# A nanobody against the sulfurtransferase TusA

A cysteine, the residue that TusA proteins use to carry sulfur, lies in a loop of this binding site, between a strand and a helix. The target is TusA from Succinivibrionaceae, and the binder is a 122-residue nanobody. Every structure and binding outcome here comes from computer prediction rather than laboratory measurement.

Target sequence: MSTYQLDARTLRCPEPLMLLKAKMRTIAPGDTVELLSDDPVSARDVPAYCQFIGHILIATPSSEHPHRYVVQKKSS

Starting nanobody: QVQLVESGGGSAQPGGSLRLSCAVSGSISRDYVLGWFRQAPGKQRELVARIFMLIGLINYADSVKGRFTISRDNGWNTVYLQSNSLKPEDSAVYYCNVRPLSSPRFWSGNYWGQGTQVTVSS

Co-folded model of the target and the binder:
Amino acid sequence: MSTYQLDARTLRCPEPLMLLKAKMRTIAPGDTVELLSDDPVSARDVPAYCQFIGHILIATPSSEHPHRYVVQKKSS
Amino acid sequence: QVQLVESGGGSAQPGGSLRLSCAVSGSISRDYVLGWFRQAPGKQRELVARIFMLIGLINYADSVKGRFTISRDNGWNTVYLQSNSLKPEDSAVYYCNVRPLSSPRFWSGNYWGQGTQVTVSS
């Protein structure tokens, strides 16, 4: 399983989500993307995307990792 | 290996224009981000413009929005920066950059040119 870091900081809605969606299409099931986004809208957009598609939202921003979302491509 | 050679720098009057070119030798992947950065004396290198190849997304620094345009010639593997309405504060060494979109595997994939000087008279 591979982990990718995708730096979308300084981008704004819909750009961080556009980039995340495109990256998710290129990776294998079970792989993860660590998205960095400082756009407040990503707090709505990333969970909604994961729920709609069925990807696993492993992490959202915290004090230890501000701006970080971790999304795992669904296995099945 | 990717090599980058910038050209098109020089002197301009305020309000003038310059077109910077970056010739890229080697293959450009959809996983790359193509960019222009600049560095004035005593300042840190800063982003000017970039293209996220994966989706064709273009991003500009606020200081150059509406004045600068980044583009690419697919046939000649060249990245351009059309710099219009130049100001003295645009004076800097401009660098072409190619780097991976995602960081873990491409430590060696971050490429810089040697730079081209842009000087806008006051």

Numbering runs sequentially along each chain, not by an antibody scheme. All changes are in the nanobody, and each mutant is compared with the parent, the best design up to that point.

## CDR2 and CDR3 along the helix and strand

Problem: What does L101Y/P104A in CDR3 do to the starting design?

Solution: Predicted affinity decreases sharply. In the parent, L101 lies against target L6 and L19, and P104 against target Y4. The mutant cannot be placed reliably on the target. A bulky tyrosine may fit poorly between the leucines, but either change could be responsible.

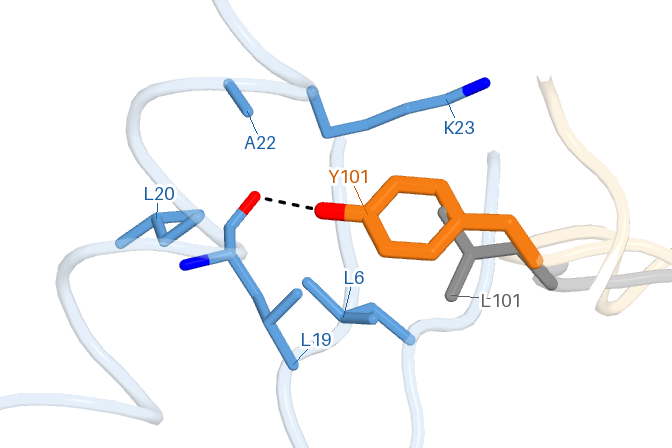
L101Y is shown near target L6, L19 and K23, with the old side chain gray, the new one orange and target residues blue. Dashes in these pictures mark polar contacts in a single prediction; the text follows the consensus of the predictions, so the two can differ.

Problem: How does L57R/R105G, spanning CDR2 and CDR3, fare?

Solution: The mutant is expected to be a weaker binder. R57 keeps the leucine's contacts with target L11 and E15 and adds a salt bridge to E15, while G105 only grazes the strand. However, L54 leaves target A22 and I55 leaves target M18, which may outweigh the new charge pair.

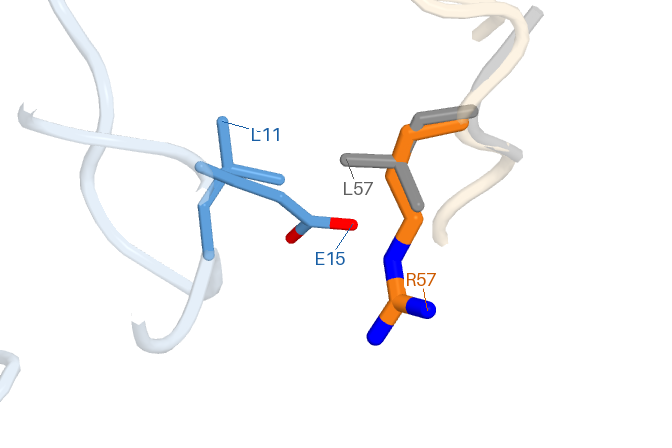
L57R is shown beside target L11 and E15, with the old binder laid onto the new pose.

Problem: What follows from S102E/P104L in CDR3?

Solution: The pair is computed to be highly unfavorable. The parent rests S102 on target K23 and P104 on target Y4. Glutamate seems a natural partner for lysine, but no dependable pose emerges, so contacts cannot explain the result.

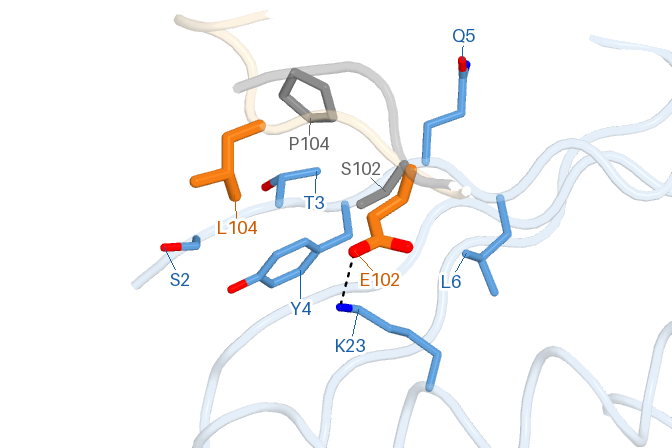
S102E/P104L is shown near target Y4, Q5, L6 and K23.

Problem: What is the effect of L54P/L57R in CDR2?

Solution: Predicted affinity increases, and this mutant becomes the parent. P54 gives up the leucine's contact with target A22, and the pose shifts. R57 now lies on target P14 and forms a salt bridge with E15. The binder's R50 trades its hydrogen bonds to target R9 and T10 for its own bridge to E15. Since L57R also appeared in a weaker mutant, its value probably depends on the surrounding loop and pose.

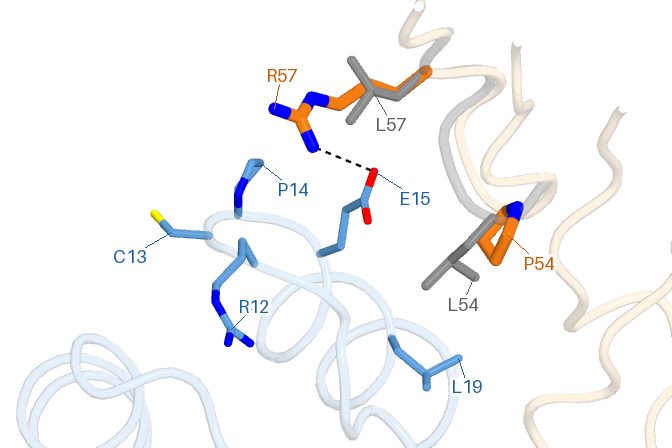
L54P/L57R is shown near target P14, E15 and L19, with the old binder laid onto the new pose.

Problem: How does S102E/R105G in CDR3 compare with this parent?

Solution: It is expected to be a stronger binder, and both changes are kept. Where serine made only glancing contact, E102 lies against target L6 and forms a salt bridge with K23. The backbone of G105 hydrogen-bonds to target Q5. Each change appeared earlier in a weaker mutant, so context seems to matter, and neither can take sole credit.

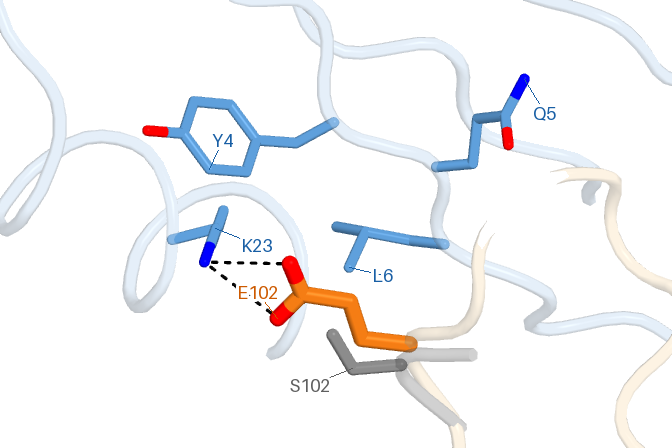
S102E is shown with target Q5, L6 and K23.

Problem: What happens with R99L/L101F in CDR3?

Solution: Predicted affinity decreases. R99 forms a salt bridge with target D7 and hydrogen-bonds to T10 and the backbone of D7 and R9, none of which a leucine side chain can do. F101 reaches target L6, A22 and K23 in a shifted pose, but loses the backbone hydrogen bond between L101 and target D7. The new packing apparently fails to replace these polar anchors.

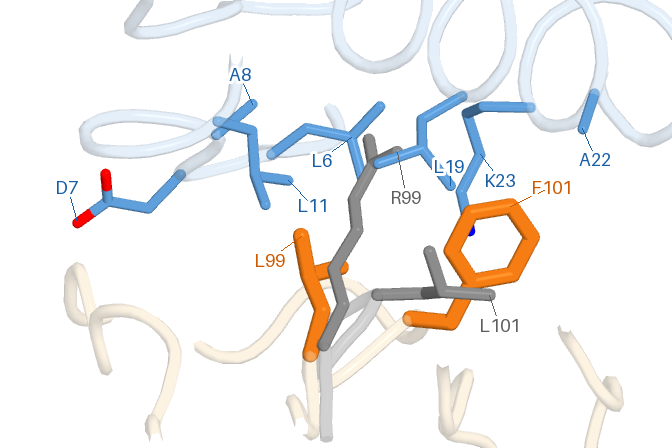
R99L/L101F is shown near target D7, L11, L19 and K23, with the old binder laid onto the new pose.

## The helix face and its surroundings

Problem: What does F52I alone do in CDR2?

Solution: The change is computed to be favorable and is carried forward. Isoleucine touches the same target residues as phenylalanine: L11, E15 and L19. Nearby, the binder's I55 gains contact with target E15, and D31 moves from target L19 to L6 and forms a salt bridge with K23. The compact, branched side chain may let its neighbors settle better, although L101 and E102 lose some packing.

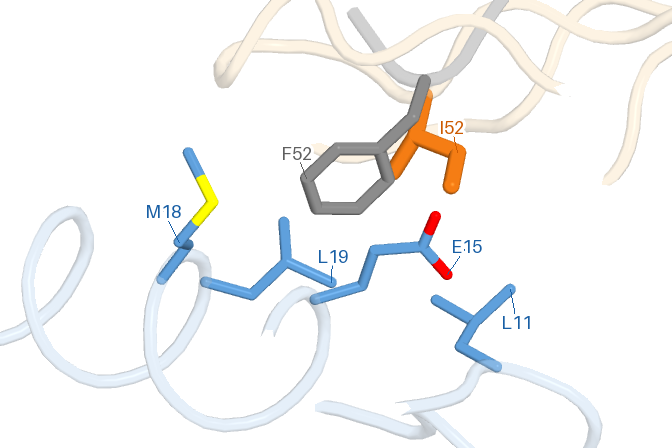
F52I is shown against target L11, E15, M18 and L19.

Problem: How does R30K/S103F, in CDR1 and CDR3, fare?

Solution: Predicted affinity is essentially unchanged, and the parent stays. R30 sits near the like charge of target K23, whereas K30 makes no lasting contact. F103 only brushes target Q5, as serine did, so its ring finds little to lie against.

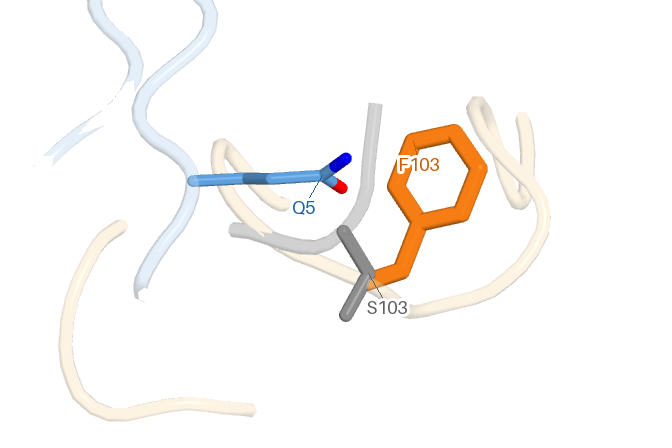
S103F is shown beside target Q5.

Problem: What is the outcome of I52L/R57F in CDR2?

Solution: The mutant is expected to be a weaker binder. F57 covers target P14, E15 and M18 as arginine did, but cannot form the salt bridge. L52 loses target L11, and the neighboring I55 loses target E15 and L19. Both charge and side-chain shape could contribute.

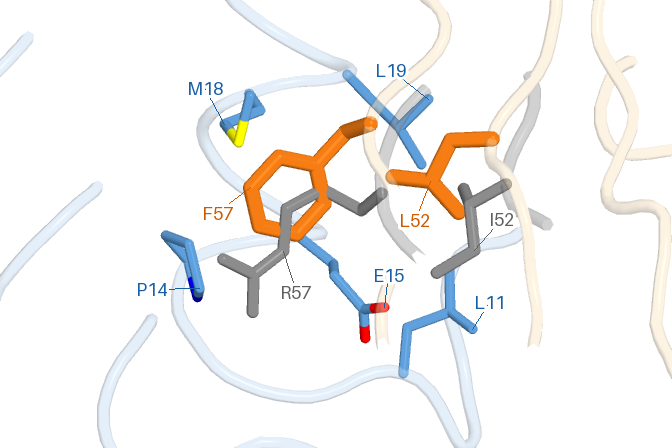
I52L/R57F is shown with target L11, P14, E15, M18 and L19.

Problem: What does L101E/P104G do in CDR3?

Solution: Predicted affinity decreases steeply. L101 lies on target L19 and bonds backbone to backbone with D7, while P104 only skims target Q5. The mutant has no trustworthy pose. A carboxylate may suit this leucine-rich spot poorly, and glycine may loosen the loop.

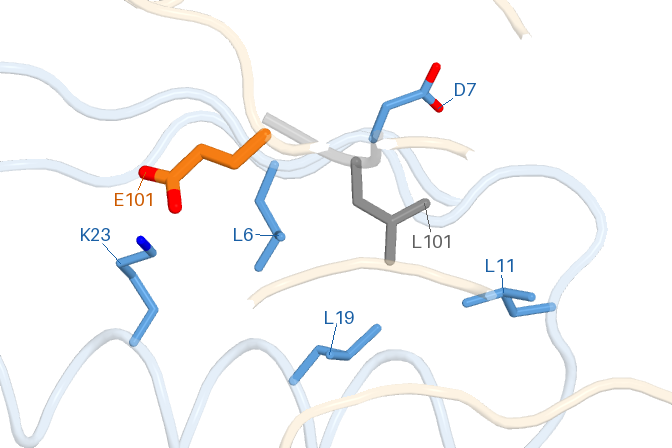
L101E is shown near target L6, D7 and L19, with the mutant laid onto the parent's pose.

Problem: How does E102T/P104L in CDR3 compare?

Solution: The pair is computed to be about neutral and is not kept. T102 loses the salt bridge to target K23, while L104 gains packing on target Q5, E34 and L36. The effects may cancel, or both may be small. P104L is tolerated here, despite its presence in a much weaker mutant earlier.

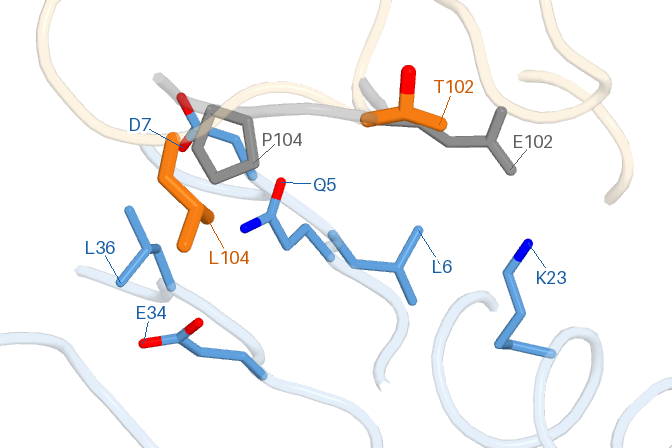
E102T/P104L is shown with target Q5, K23, E34 and L36.

Problem: What follows from M53Q/I55V in CDR2?

Solution: The pair is computed to be unfavorable. Position 53 hardly reaches target L19 with either side chain. The shorter V55 keeps target M18 and L19 but loses E15. That suggests isoleucine's extra carbon is useful, though M53Q may also matter.

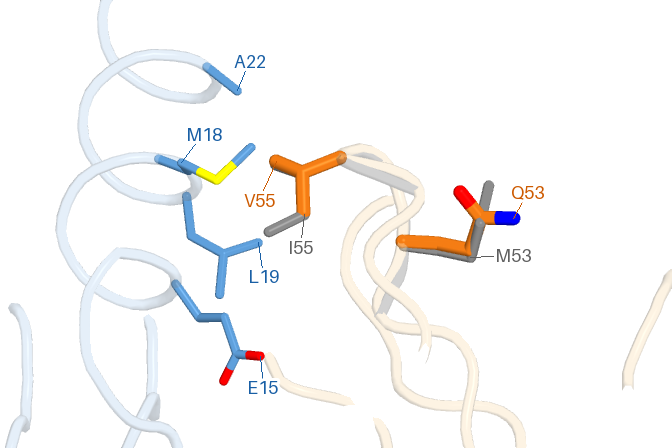
M53Q/I55V is shown near target E15, M18, L19 and A22.

## The rim of the site, from the loop to K23

Problem: What is the effect of R30L/R99Q, in CDR1 and CDR3?

Solution: This is expected to be a much weaker binder. L30 removes a positive charge near target K23 but makes no stable contact. Q99 retains none of arginine's bonds to target D7, R9 and T10. Glutamine is polar, but it probably lacks the reach and charge that this loop calls for.

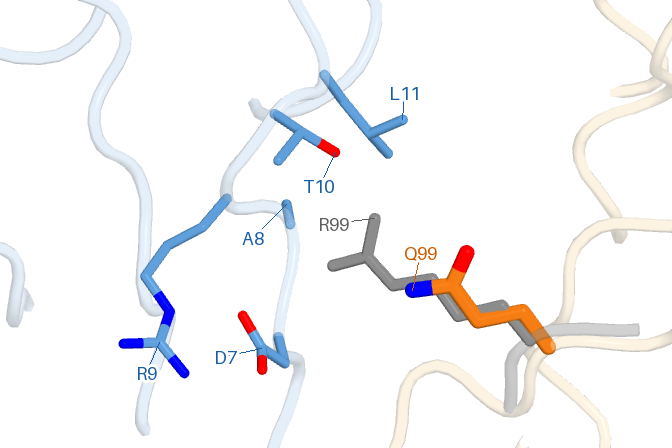
R99Q is shown beside the target stretch from D7 to L11.

Problem: How does R30T/N59P, in CDR1 and CDR2, fare?

Solution: Predicted affinity decreases greatly. T30 has no lasting contact, and P59 cannot supply asparagine's hydrogen bond to target E15. The salt bridges from R50 to target E15 and from D31 to target K23 also disappear. Proline may distort the neighborhood of R50, but the two changes are not separated.

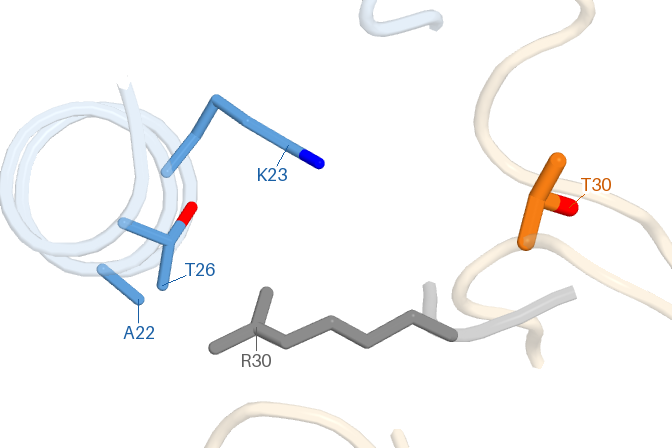
R30T is shown near target A22, K23 and T26.

Problem: What happens with D31I/R99V, in CDR1 and CDR3?

Solution: The pair is computed to be strongly unfavorable. The binder adopts a different pose, with I31 losing aspartate's contact with target L6 and its salt bridge to K23. V99 lies on target L11 and L19 instead of bonding to D7, R9 and T10. Every replacement of R99 accompanies a predicted loss, though always alongside another change.

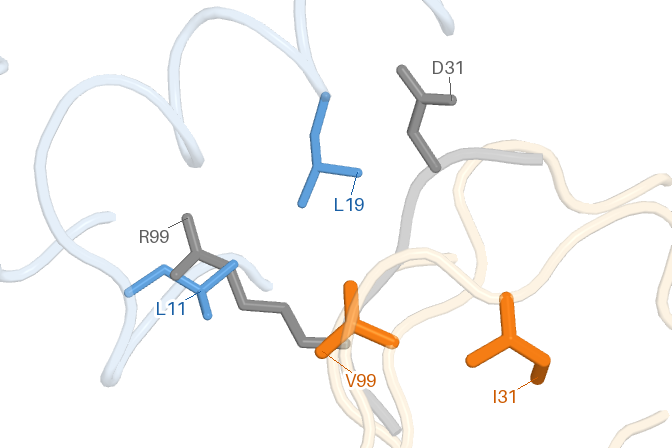
D31I/R99V is shown with target L11 and L19, with the old binder laid onto the new pose.

Problem: What does N59D/P104R, in CDR2 and CDR3, do?

Solution: The mutant is expected to be a weaker binder. D59 loses the hydrogen bond to target E15, plausibly because the two carboxylates repel. R104 only grazes target Q5, as proline did, and the binder's R99 loses its bonds to target D7.

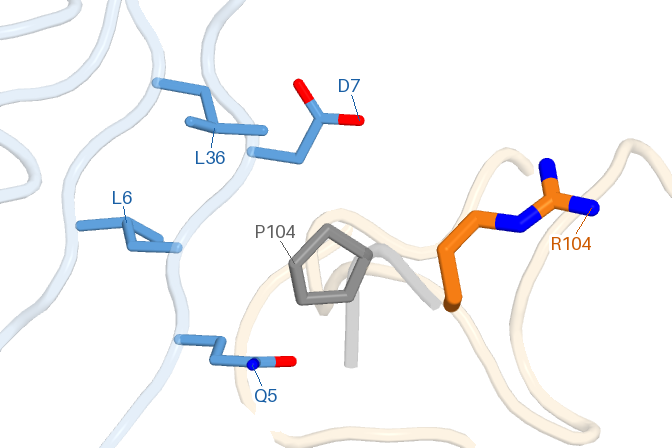
P104R is shown near target Q5, L6, D7 and L36.

Problem: What does P54L alone do, restoring the starting residue in CDR2?

Solution: Predicted affinity decreases sharply. Leucine packs against target L19 and A22, which proline hardly reaches. Yet the binder's I52 loses target L19, and D31 loses target L6. Proline probably helps by shaping the loop, so more contact at one position can cost the interface as a whole.

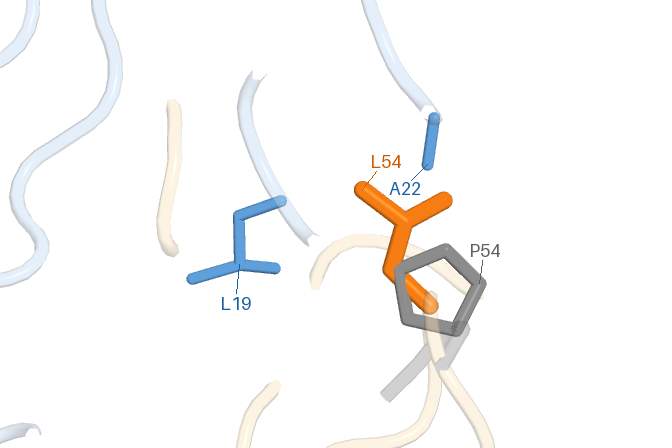
P54L is shown beside target L19 and A22.

Problem: How does D31M/S103N, in CDR1 and CDR3, compare?

Solution: It is expected to be a stronger binder, and both changes are kept. M31 gives up the salt bridge to target K23 but spreads across L6, L19, A22 and K23, a surface that suits a long, flexible, nonpolar side chain. Where serine only brushed target Q5, N103 hydrogen-bonds to its backbone through both main chain and side chain. Either change, or both, may account for the gain.

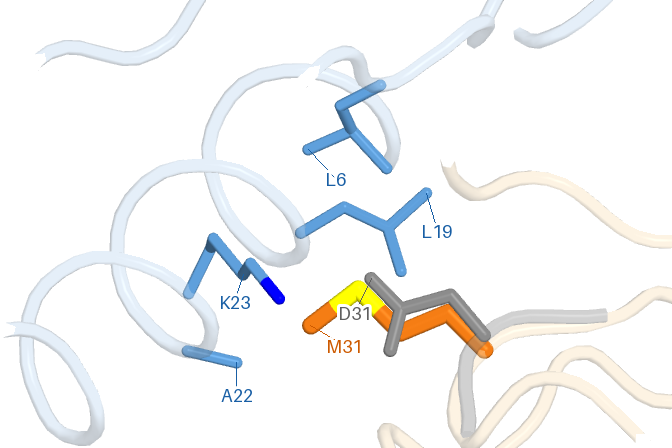
D31M is shown with target L6, L19, A22 and K23.

## The whole interface

The best design carries D31M/F52I/L54P/L57R/S102E/S103N/R105G. It is expected to be a far stronger binder than the starting nanobody, and its interface is predicted with confidence.

Final nanobody: QVQLVESGGGSAQPGGSLRLSCAVSGSISRMYVLGWFRQAPGKQRELVARIIMPIGRINYADSVKGRFTISRDNGWNTVYLQSNSLKPEDSAVYYCNVRPLENPGFWSGNYWGQGTQVTVSS

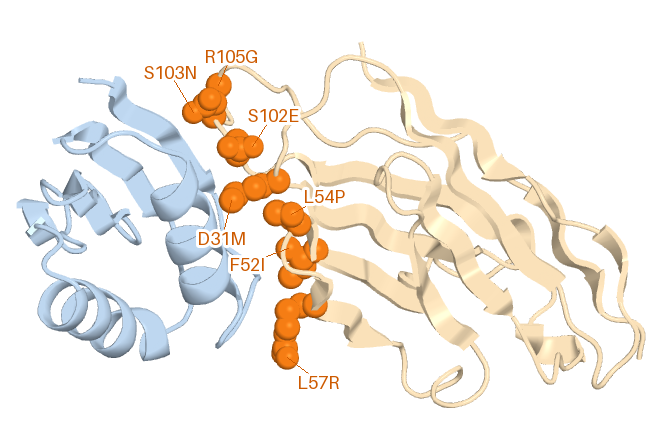
The final complex is shown with the target pale blue, the binder pale orange and the side chains that differ from the start as orange spheres.

On the helix, the predictions favor positive charge around target E15, supplied by the binder's R50 and R57. They favor nonpolar side chains over target L11, M18 and L19, with isoleucine at binder positions 52 and 55. Proline at 54 is preferred to leucine despite touching less. M31 covers the patch around target L6 and A22, and E102 pairs with target K23, although that pair appears replaceable.

Along the target's strand and loop, the predictions favor hydrogen bonds: R99 to target R9 and T10, the L101 backbone to D7, and N103 to Q5. They disfavor mutants that replace R99, put an aromatic or acidic residue at 101, or put proline or aspartate at 59. Because those changes come in pairs, each warning is less certain than the single-change evidence for I52 and P54.